# Nanobody substitutions against a DUF1934 domain-containing protein

The target is a DUF1934 domain-containing protein from an Oscillospiraceae bacterium.

Target sequence: MSKKEAVISIKGTQFVDEQSDATELSVVGTLKKTDKGFVIEYDDYESVTGGKTVIALGDGALLMTRYGDITTEMYFKEGERSNSEYSTPYGNMTVGIYTVQLAYAEGENAVTVLLEYNIDFNSGFAARNILEISVNIKN

Starting nanobody, numbered sequentially along the chain like the target: QVQLVESGGGLVQPGGRLRLSCAASGFFLPPEYMQWYRQSPGTERELVAAISLDGDKTDYGDSVKGRFTISRDNAKTTVYLEMNSLKPEDTATYYCSAYFLFLRYWGRGTQVTVSS

A model of the two together, with the target as the first chain:
């Protein structure tokens, strides 16, 4: 399957205790359908660092990888815990993830993803994140 | 709790200078990318400047290149914008932004007004 140019909208909400913060990103990137799911890629057009994000969904799991100053991966599979290392010249931490919900819907020219997860650090920080990803192929 | 707090805005005459600061808290480690954006009423938010984690890469919007300088202090998790030769066209709300663990965070903004 070839890559198709798409508009990618990502809305994120993070809950810490009784407070929440929301974030939003809308960029042009690509969507590629695969035998097992799909791959979403986008660059930060406003960054000279060449930061690139790849979101791969397949076999009931989602992998988010960011290639920037630091390469970071986060793996999600509903009902499972995973750990990854966040390593920088300024320090390291273990990022723990428990996936509460991973759901997606696929249309002819669109994909939507709902991802809810708990995130924690070995420093004791903990939060609940909800990520809503909408991908619409440009025609 | 992740927070980005901008300061240093204000009223200044054309040709003047200002220094904006953005203090970041709750990140535990310095964010990879930090940026300044600005927005005037009736316009789209535009990139002003960006800086990489170790400060070795910077970028600037065309309208501010040569007049503005971005820098960061990772020990304080703070990013700065030195603004020189300010023009009325630089009047805007200036927002700090950072990426951390796949989320882009925004500050609440600080107002810069350049007027005689």
């Amino acid at each position: 399957m070839s890559k198709k140019e798409a508009v990618i909208s990502i809305k994120g909400t993070q809950f810490v205790d009784e407070q929440s913060d929301a974030t939003e990103l809308s960029v042009v990137g690509t969507l590629k359908k695969t035998d097992k799911g799909f791959v979403i890629e986008y660059d930060d057009y406003e960054s000279v660092t060449g930061g690139k994000t790849v979101i791969a969904l397949g076999d009931g799991a989602l992998l988010m990888t960011r290639y920037g100053d630091i390469t970071t991966e986060m793996y999600f599979k509903e009902g499972e815990r995973s750990n990854s290392e966040y390593s920088t010249p300024y320090g390291n931490m273990t990022v723990g993830i428990y996936t509460v919900q991973l759901a997606y819907a696929e249309g002819e020219n669109a994909v939507t993803v709902l991802l809810e997860y708990n995130i924690d650090f070995n420093s004791g920080f903990a939060a609940r994140n909800i990520l809503e990803i909408s991908v619409n192929i440009k025609n | 709790q992740v927070q980005l707090v901008e300061s240093g805005g204000g009223l200044v005459q054309p040709g003047g200078r200002l220094r904006l600061s953005c203090a970041a808290s709750g990140f535990f480690l310095p964010p990879e990318y930090m940026q300044w954006y600005r927005q005037s009423p009736g316009t789209e938010r535009e990139l002003v400047a960006a800086i990489s984690l170790d400060g070795d890469k910077t970028d600037y919007g065309d309208s501010v290149k040569g007049r503005f300088t971005i820098s960061r202090d990772n020990a304080k998790t703070t990013v700065y914008l030195e603004m020189n030769s300010l023009k009325p066209e630089d009047t805007a709300t200036y927002y700090c932004s950072a990426y951390f663990l796949f989320l882009r965070y925004w500050g609440r903004g600080t107002q810069v007004t350049v007027s005689s």

None of these binders has been made or tested, and all structures and binding effects are computed predictions.

## Round 1: Arg104Pro

Arg104Pro, in the binder's CDR3, comes out ahead of the starting design in the prediction. The arginine forms salt bridges with target Asp44 and Glu46. Proline gives these up, lies against target Leu25 and makes a backbone hydrogen bond to target Thr23. Its ring restricts the backbone, which may hold the loop in a shape suited to this strand. This variant becomes the working design.

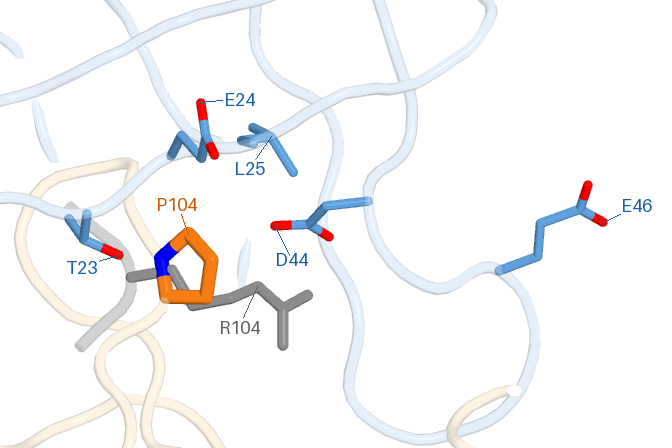
Arg104Pro near target Thr23, Leu25, Asp44 and Glu46, with the old side chain gray, the new one orange and target residues blue. Throughout, dashed lines are the polar contacts of just the one model drawn; only those that persist from model to model count as bonds in the text.

## Round 2: Tyr99Trp and Phe102Leu

Together, the CDR3 substitutions Tyr99Trp and Phe102Leu come out far behind in the prediction. In the working design, Tyr99 hydrogen-bonds to target Asp44 and rests against Arg66, while binder Phe102 fills a site formed by target Thr53, Met64, Thr65, Arg66, Thr72 and Met74. The variant cannot be placed reliably on the target. Tryptophan may be too bulky or leucine too small, but their effects cannot be separated.

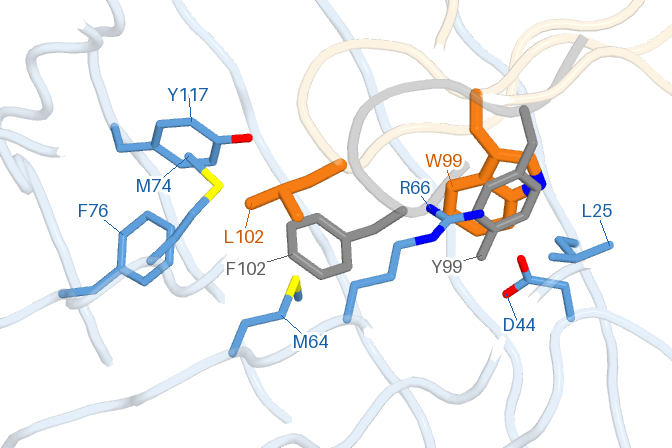
Tyr99Trp and Phe102Leu near target Asp44, Met64, Arg66 and Met74.

## Round 3: Tyr105His

With Tyr105His in CDR3, the prediction is about level with the working design. Both rings lie against target Thr23, so the smaller histidine seems an adequate replacement. Tyr105 stays.

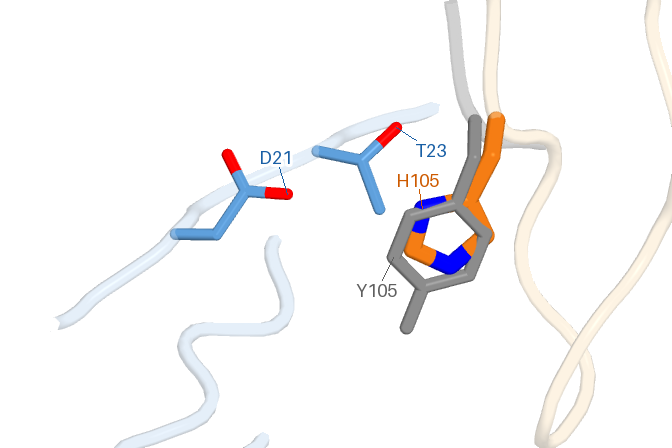
Tyr105His beside target Asp21 and Thr23.

## Round 4: Phe102Ile and Pro104Ala

Combining Phe102Ile with Pro104Ala puts the variant far behind in the prediction. No dependable binding arrangement emerges. Isoleucine lacks the flat ring that sits by target Met64 and Met74, and alanine lacks proline's backbone restraint beside target Thr23 and Leu25. Either change could be responsible, and neither is kept.

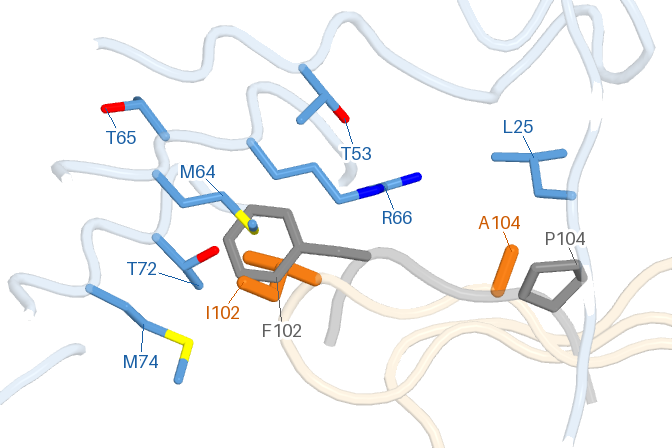
Phe102Ile and Pro104Ala near target Leu25, Met64, Arg66 and Met74.

## Round 5: Tyr105Met

Tyr105Met comes out far behind in the prediction. Tyrosine leans on target Thr23, whereas the methionine variant has no well-defined position on the target. Since histidine is tolerated, a flat ring may suit this spot better than a flexible chain, although the modest contact does not explain so large a loss.

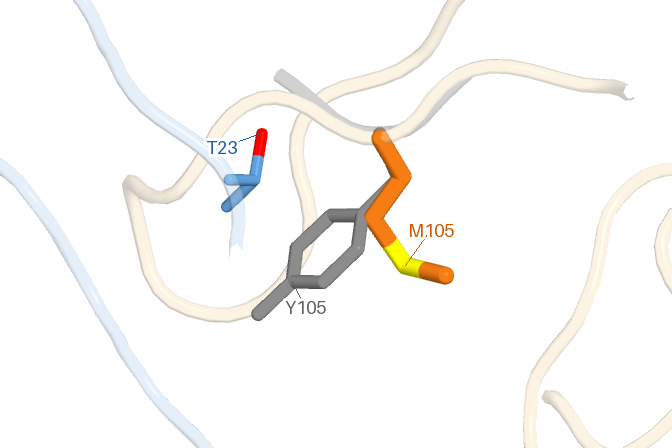
Tyr105Met, overlaid on the earlier design's pose, beside target Thr23.

## Round 6: Leu101Tyr

In the prediction, the CDR3 substitution Leu101Tyr comes out behind. Leucine only grazes target Met74 and Ile119. Tyrosine settles against target Met74 and Phe121 and adds a backbone hydrogen bond to Arg66. However, binder Phe102 loses contact with target Thr72, and binder Glu32 no longer nestles against target Arg66. The larger ring may gain its contacts at its neighbors' expense, and Leu101 stays.

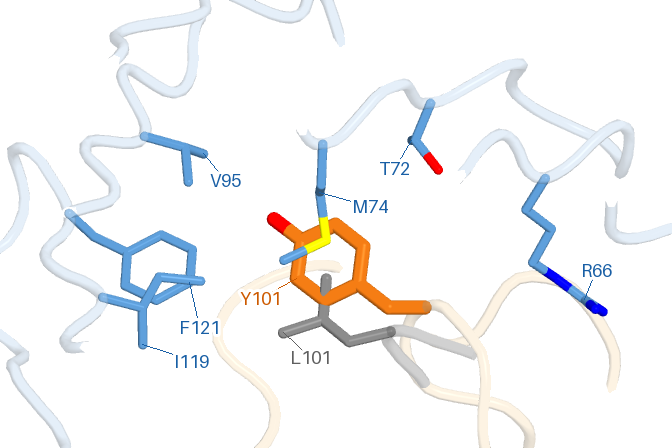
Leu101Tyr among target Arg66, Met74, Ile119 and Phe121.

## Round 7: Leu101Val and Tyr105Ile

The pair Leu101Val and Tyr105Ile lands far behind the working design in the prediction. The variant's placement is too uncertain for its contacts to be read. Valine shortens the side chain near target Met74 and Ile119, and isoleucine removes the ring beside target Thr23. Losing that ring could be enough, as round 5 suggests, so valine's own effect is unknown.

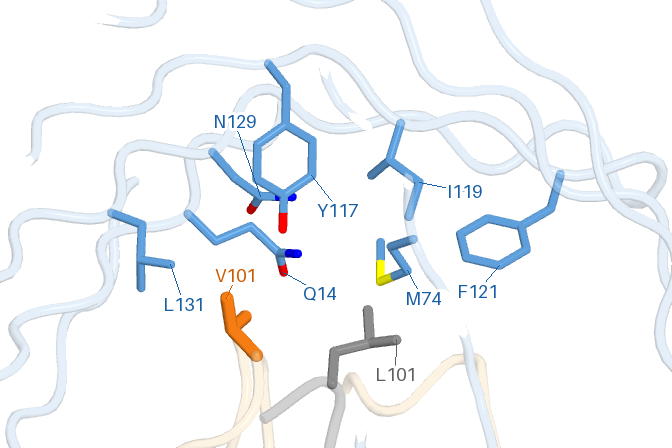
Leu101Val near target Met74, Tyr117, Ile119 and Phe121.

## Round 8: Phe100Tyr

Phe100Tyr, also in CDR3, comes out ahead in the prediction. Phenylalanine brushes target Phe121, and tyrosine brushes both Phe121 and Gln14. Elsewhere, binder Val2 gains a backbone hydrogen bond to target Asp21. A hydroxyl may suit this boundary between aromatic and polar residues, though such light contacts explain the gain only in part. Tyr100 joins Pro104 in the working design.

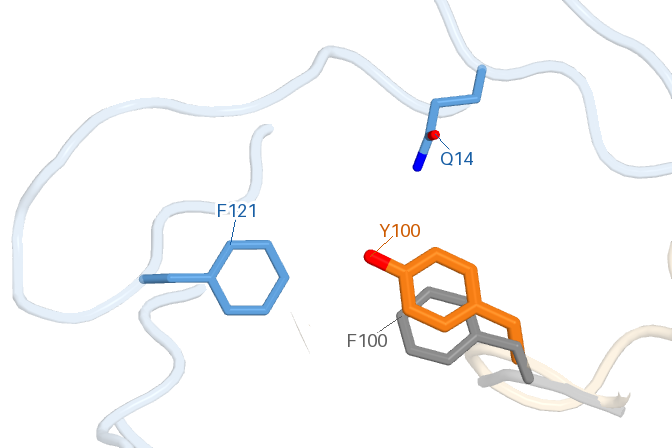
Phe100Tyr beside target Gln14 and Phe121.

## Round 9: Leu101Asp

Leu101Asp falls far behind the new working design in the prediction. Leucine now sits against target Ile119, whereas aspartate only skims target Gln14, Met74, Tyr117 and Asn129. Binder Tyr33 gains contact with target Asp44, but binder Leu29 loses target Tyr86. A carboxylate probably pays heavily for shedding water in this largely nonpolar site. With round 6, this suggests that the position prefers a medium-sized hydrophobic residue.

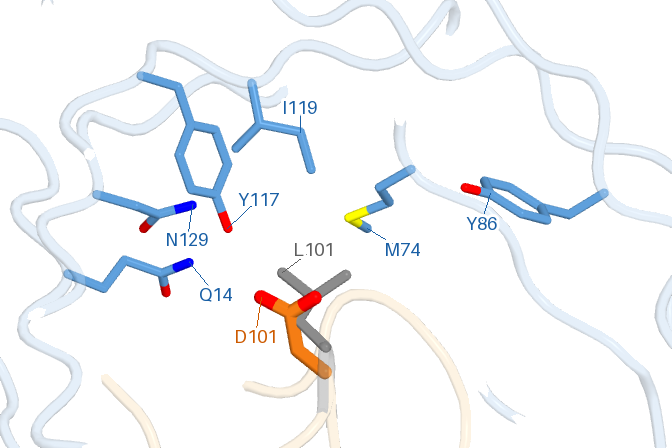
Leu101Asp among target Gln14, Met74, Tyr117, Ile119 and Asn129.

## Round 10: Tyr105His

Tyr105His, now alongside Tyr100, again comes out about even in the prediction. Histidine touches target Thr23 more lightly than tyrosine does. Backbone hydrogen bonds from binder Val2 to target Asp21 and from binder Asn74 to target Tyr90 disappear, as does binder Leu29's contact with target Tyr86. These losses appear to cost little, but the working design keeps Tyr105.

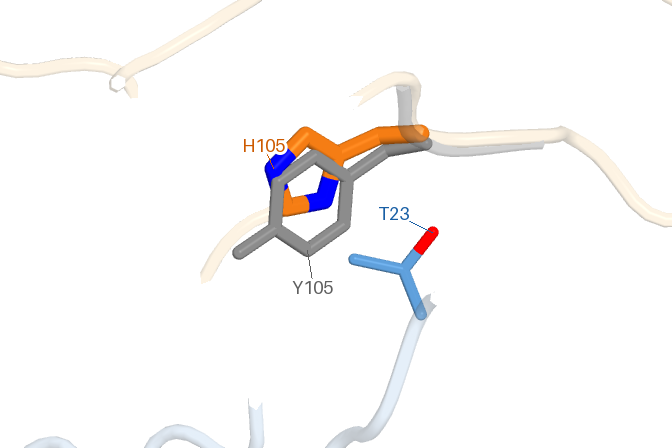
Tyr105His beside target Thr23.

## Round 11: Leu29Gly and Tyr105His

Pairing Leu29Gly in CDR1 with Tyr105His leaves the prediction essentially unchanged. Leucine covers target Tyr86, Met93 and Phe121, while glycine makes only faint contact with the latter two. Binder Pro30 picks up target Tyr86 and Met93, and binder Phe28 trades target Ala126 for Phe125, so neighbors may compensate for the missing side chain. His105 keeps the contact with target Thr23. Neither substitution is carried forward.

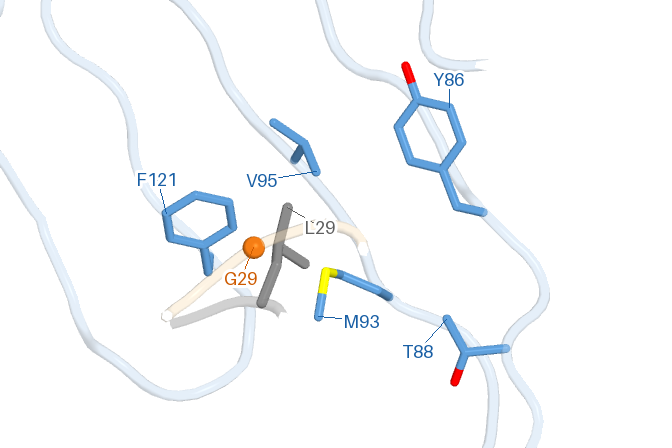
Leu29Gly near target Tyr86, Met93, Val95 and Phe121.

## Round 12: Thr58Phe

Thr58Phe, in CDR2, comes out neither ahead nor behind in the prediction. Both side chains make only glancing contact with target Val48, so the added ring seems to find little to cover. Thr58 stays.

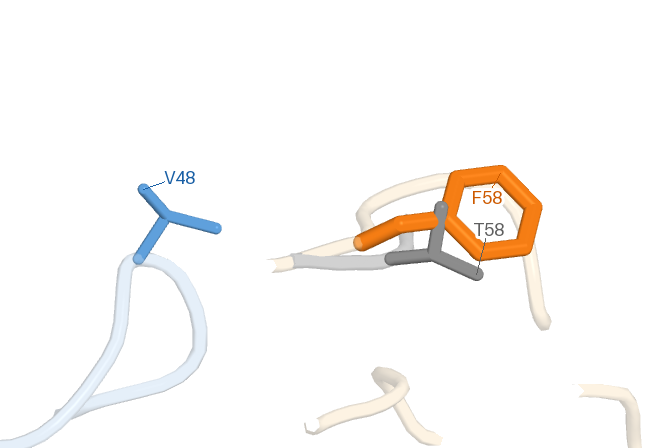
Thr58Phe beside target Val48.

## Round 13: Leu103Val

Shortening a CDR3 side chain with Leu103Val leaves the variant far behind in the prediction. Leucine fits against target Ile10 and Thr23, but with valine the complex has no trustworthy arrangement. Valine is equally nonpolar but branches closer to the backbone, so reach and shape probably matter on these strands. Leu103 is retained.

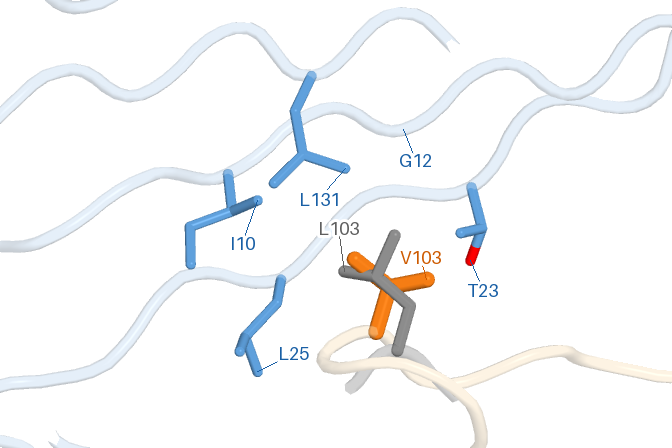
Leu103Val among target Ile10, Gly12, Thr23, Leu25 and Leu131.

## Round 14: Leu29Arg

The prediction places Leu29Arg far behind the working design. Leucine occupies the hydrophobic patch of target Tyr86, Met93 and Phe121, and the arginine variant finds no convincing fit. Because glycine is tolerated in round 11, the likelier problem is the arrival of a long, charged side chain rather than the loss of leucine.

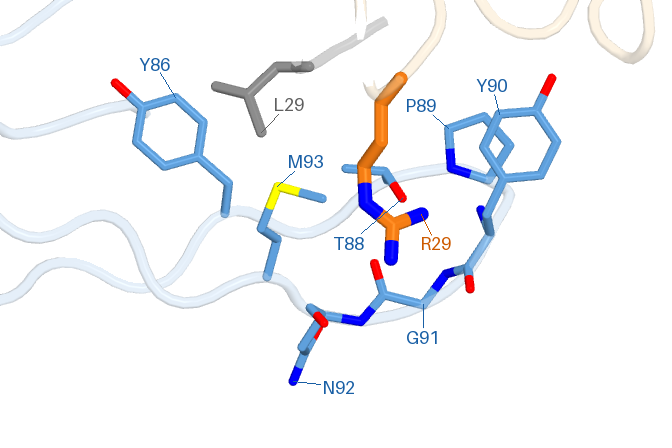
Leu29Arg, overlaid on the earlier design's pose, near target Tyr86, Thr88, Tyr90 and Met93.

## Round 15: Tyr100Val

Tyr100Val comes out behind in the prediction. Tyrosine lightly touches target Gln14 and Phe121, while valine makes no lasting contact with the target. Among other shifts, binder Leu101 loses target Ile119, and binder Tyr37 loses its hydrogen bond to target Glu46. The ring may help position the surrounding loop despite its few contacts, and Tyr100 stays.

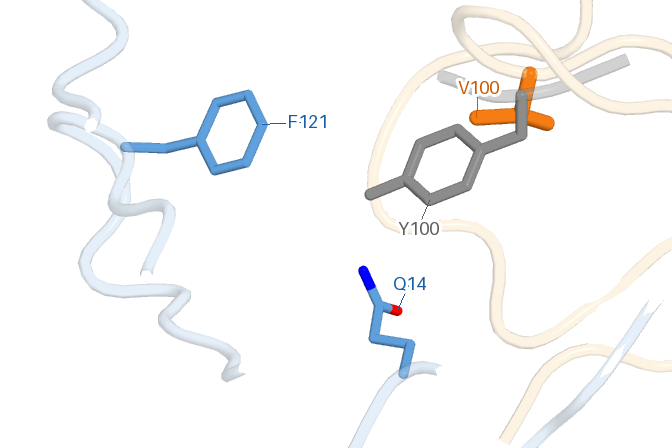
Tyr100Val beside target Gln14 and Phe121.

## Round 16: Phe28Trp and Tyr33Arg

The CDR1 substitutions Phe28Trp and Tyr33Arg together come out ahead in the prediction. Tryptophan keeps phenylalanine's contact with target Phe121 but loses Ala126. Tyr33 simply rests against target Thr49, whereas arginine lies along target Tyr45 and Thr49 and hydrogen-bonds to Ser47 and Thr49. Binder Asp59 also gains a hydrogen bond to target Thr49, while those from binder Val2 to target Asp21 and binder Tyr37 to target Glu46 are lost.

Arginine's length and hydrogen-bond donors plausibly suit this hydroxyl-rich loop, but neither substitution is tried alone, so the credit belongs to the pair. Both enter the working design.

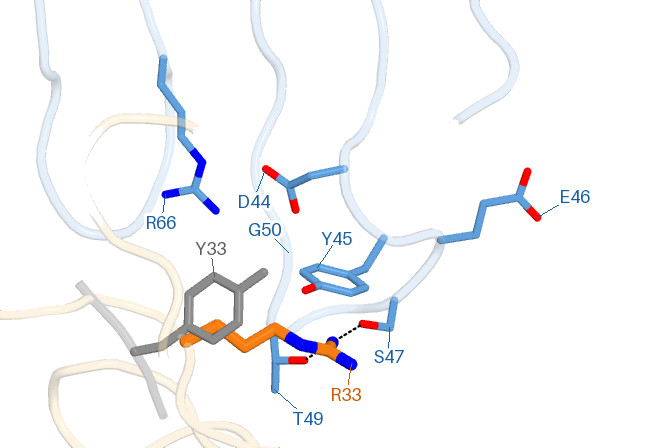
Tyr33Arg near target Tyr45, Ser47 and Thr49.

## The final design

The best design overall carries Phe28Trp, Tyr33Arg, Phe100Tyr and Arg104Pro. It comes out far ahead of the starting nanobody in the prediction, with a confidently modelled interface.

Final sequence: QVQLVESGGGLVQPGGRLRLSCAASGFWLPPERMQWYRQSPGTERELVAAISLDGDKTDYGDSVKGRFTISRDNAKTTVYLEMNSLKPEDTATYYCSAYYLFLPYWGRGTQVTVSS

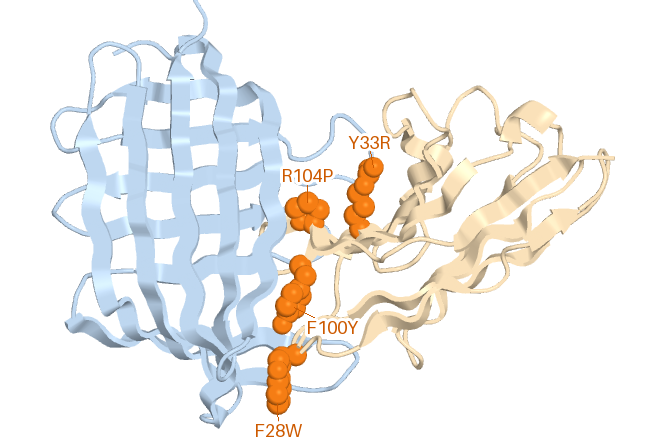
The whole final complex, with the target pale blue, the binder pale orange and side chains that differ from the start as orange spheres.

## What this target wants from a binder

The predictions favor a largely hydrophobic CDR3 fitted to the target's strands. Binder Phe102 fills the site around target Met64 and Met74, Leu103 meets target Ile10, and Pro104 lies by target Thr23 and Leu25. Of the residues tried, tyrosine does best at binder position 100 and leucine at 101, while 105 accepts the ring of tyrosine or histidine. Tyr99 and Phe102 seem worth keeping, although neither is changed alone.

In CDR1, the favored design sets Trp28, Leu29 and Pro30 against the target surface around Tyr86, Tyr90, Met93 and Phe121. Polar contacts complete the modelled interface: binder Glu32 pairs with target Arg66, binder Lys57 pairs with target Asp69, and binder Arg33 and Asp59 hydrogen-bond to target Ser47 and Thr49.

The predictions disfavor arginine at binder position 29, aspartate or tyrosine at 101, valine at 100 or 103, and methionine at 105. Extra contacts or salt bridges do not always improve predicted binding, and the shape of each side chain appears to matter as much as its chemical class.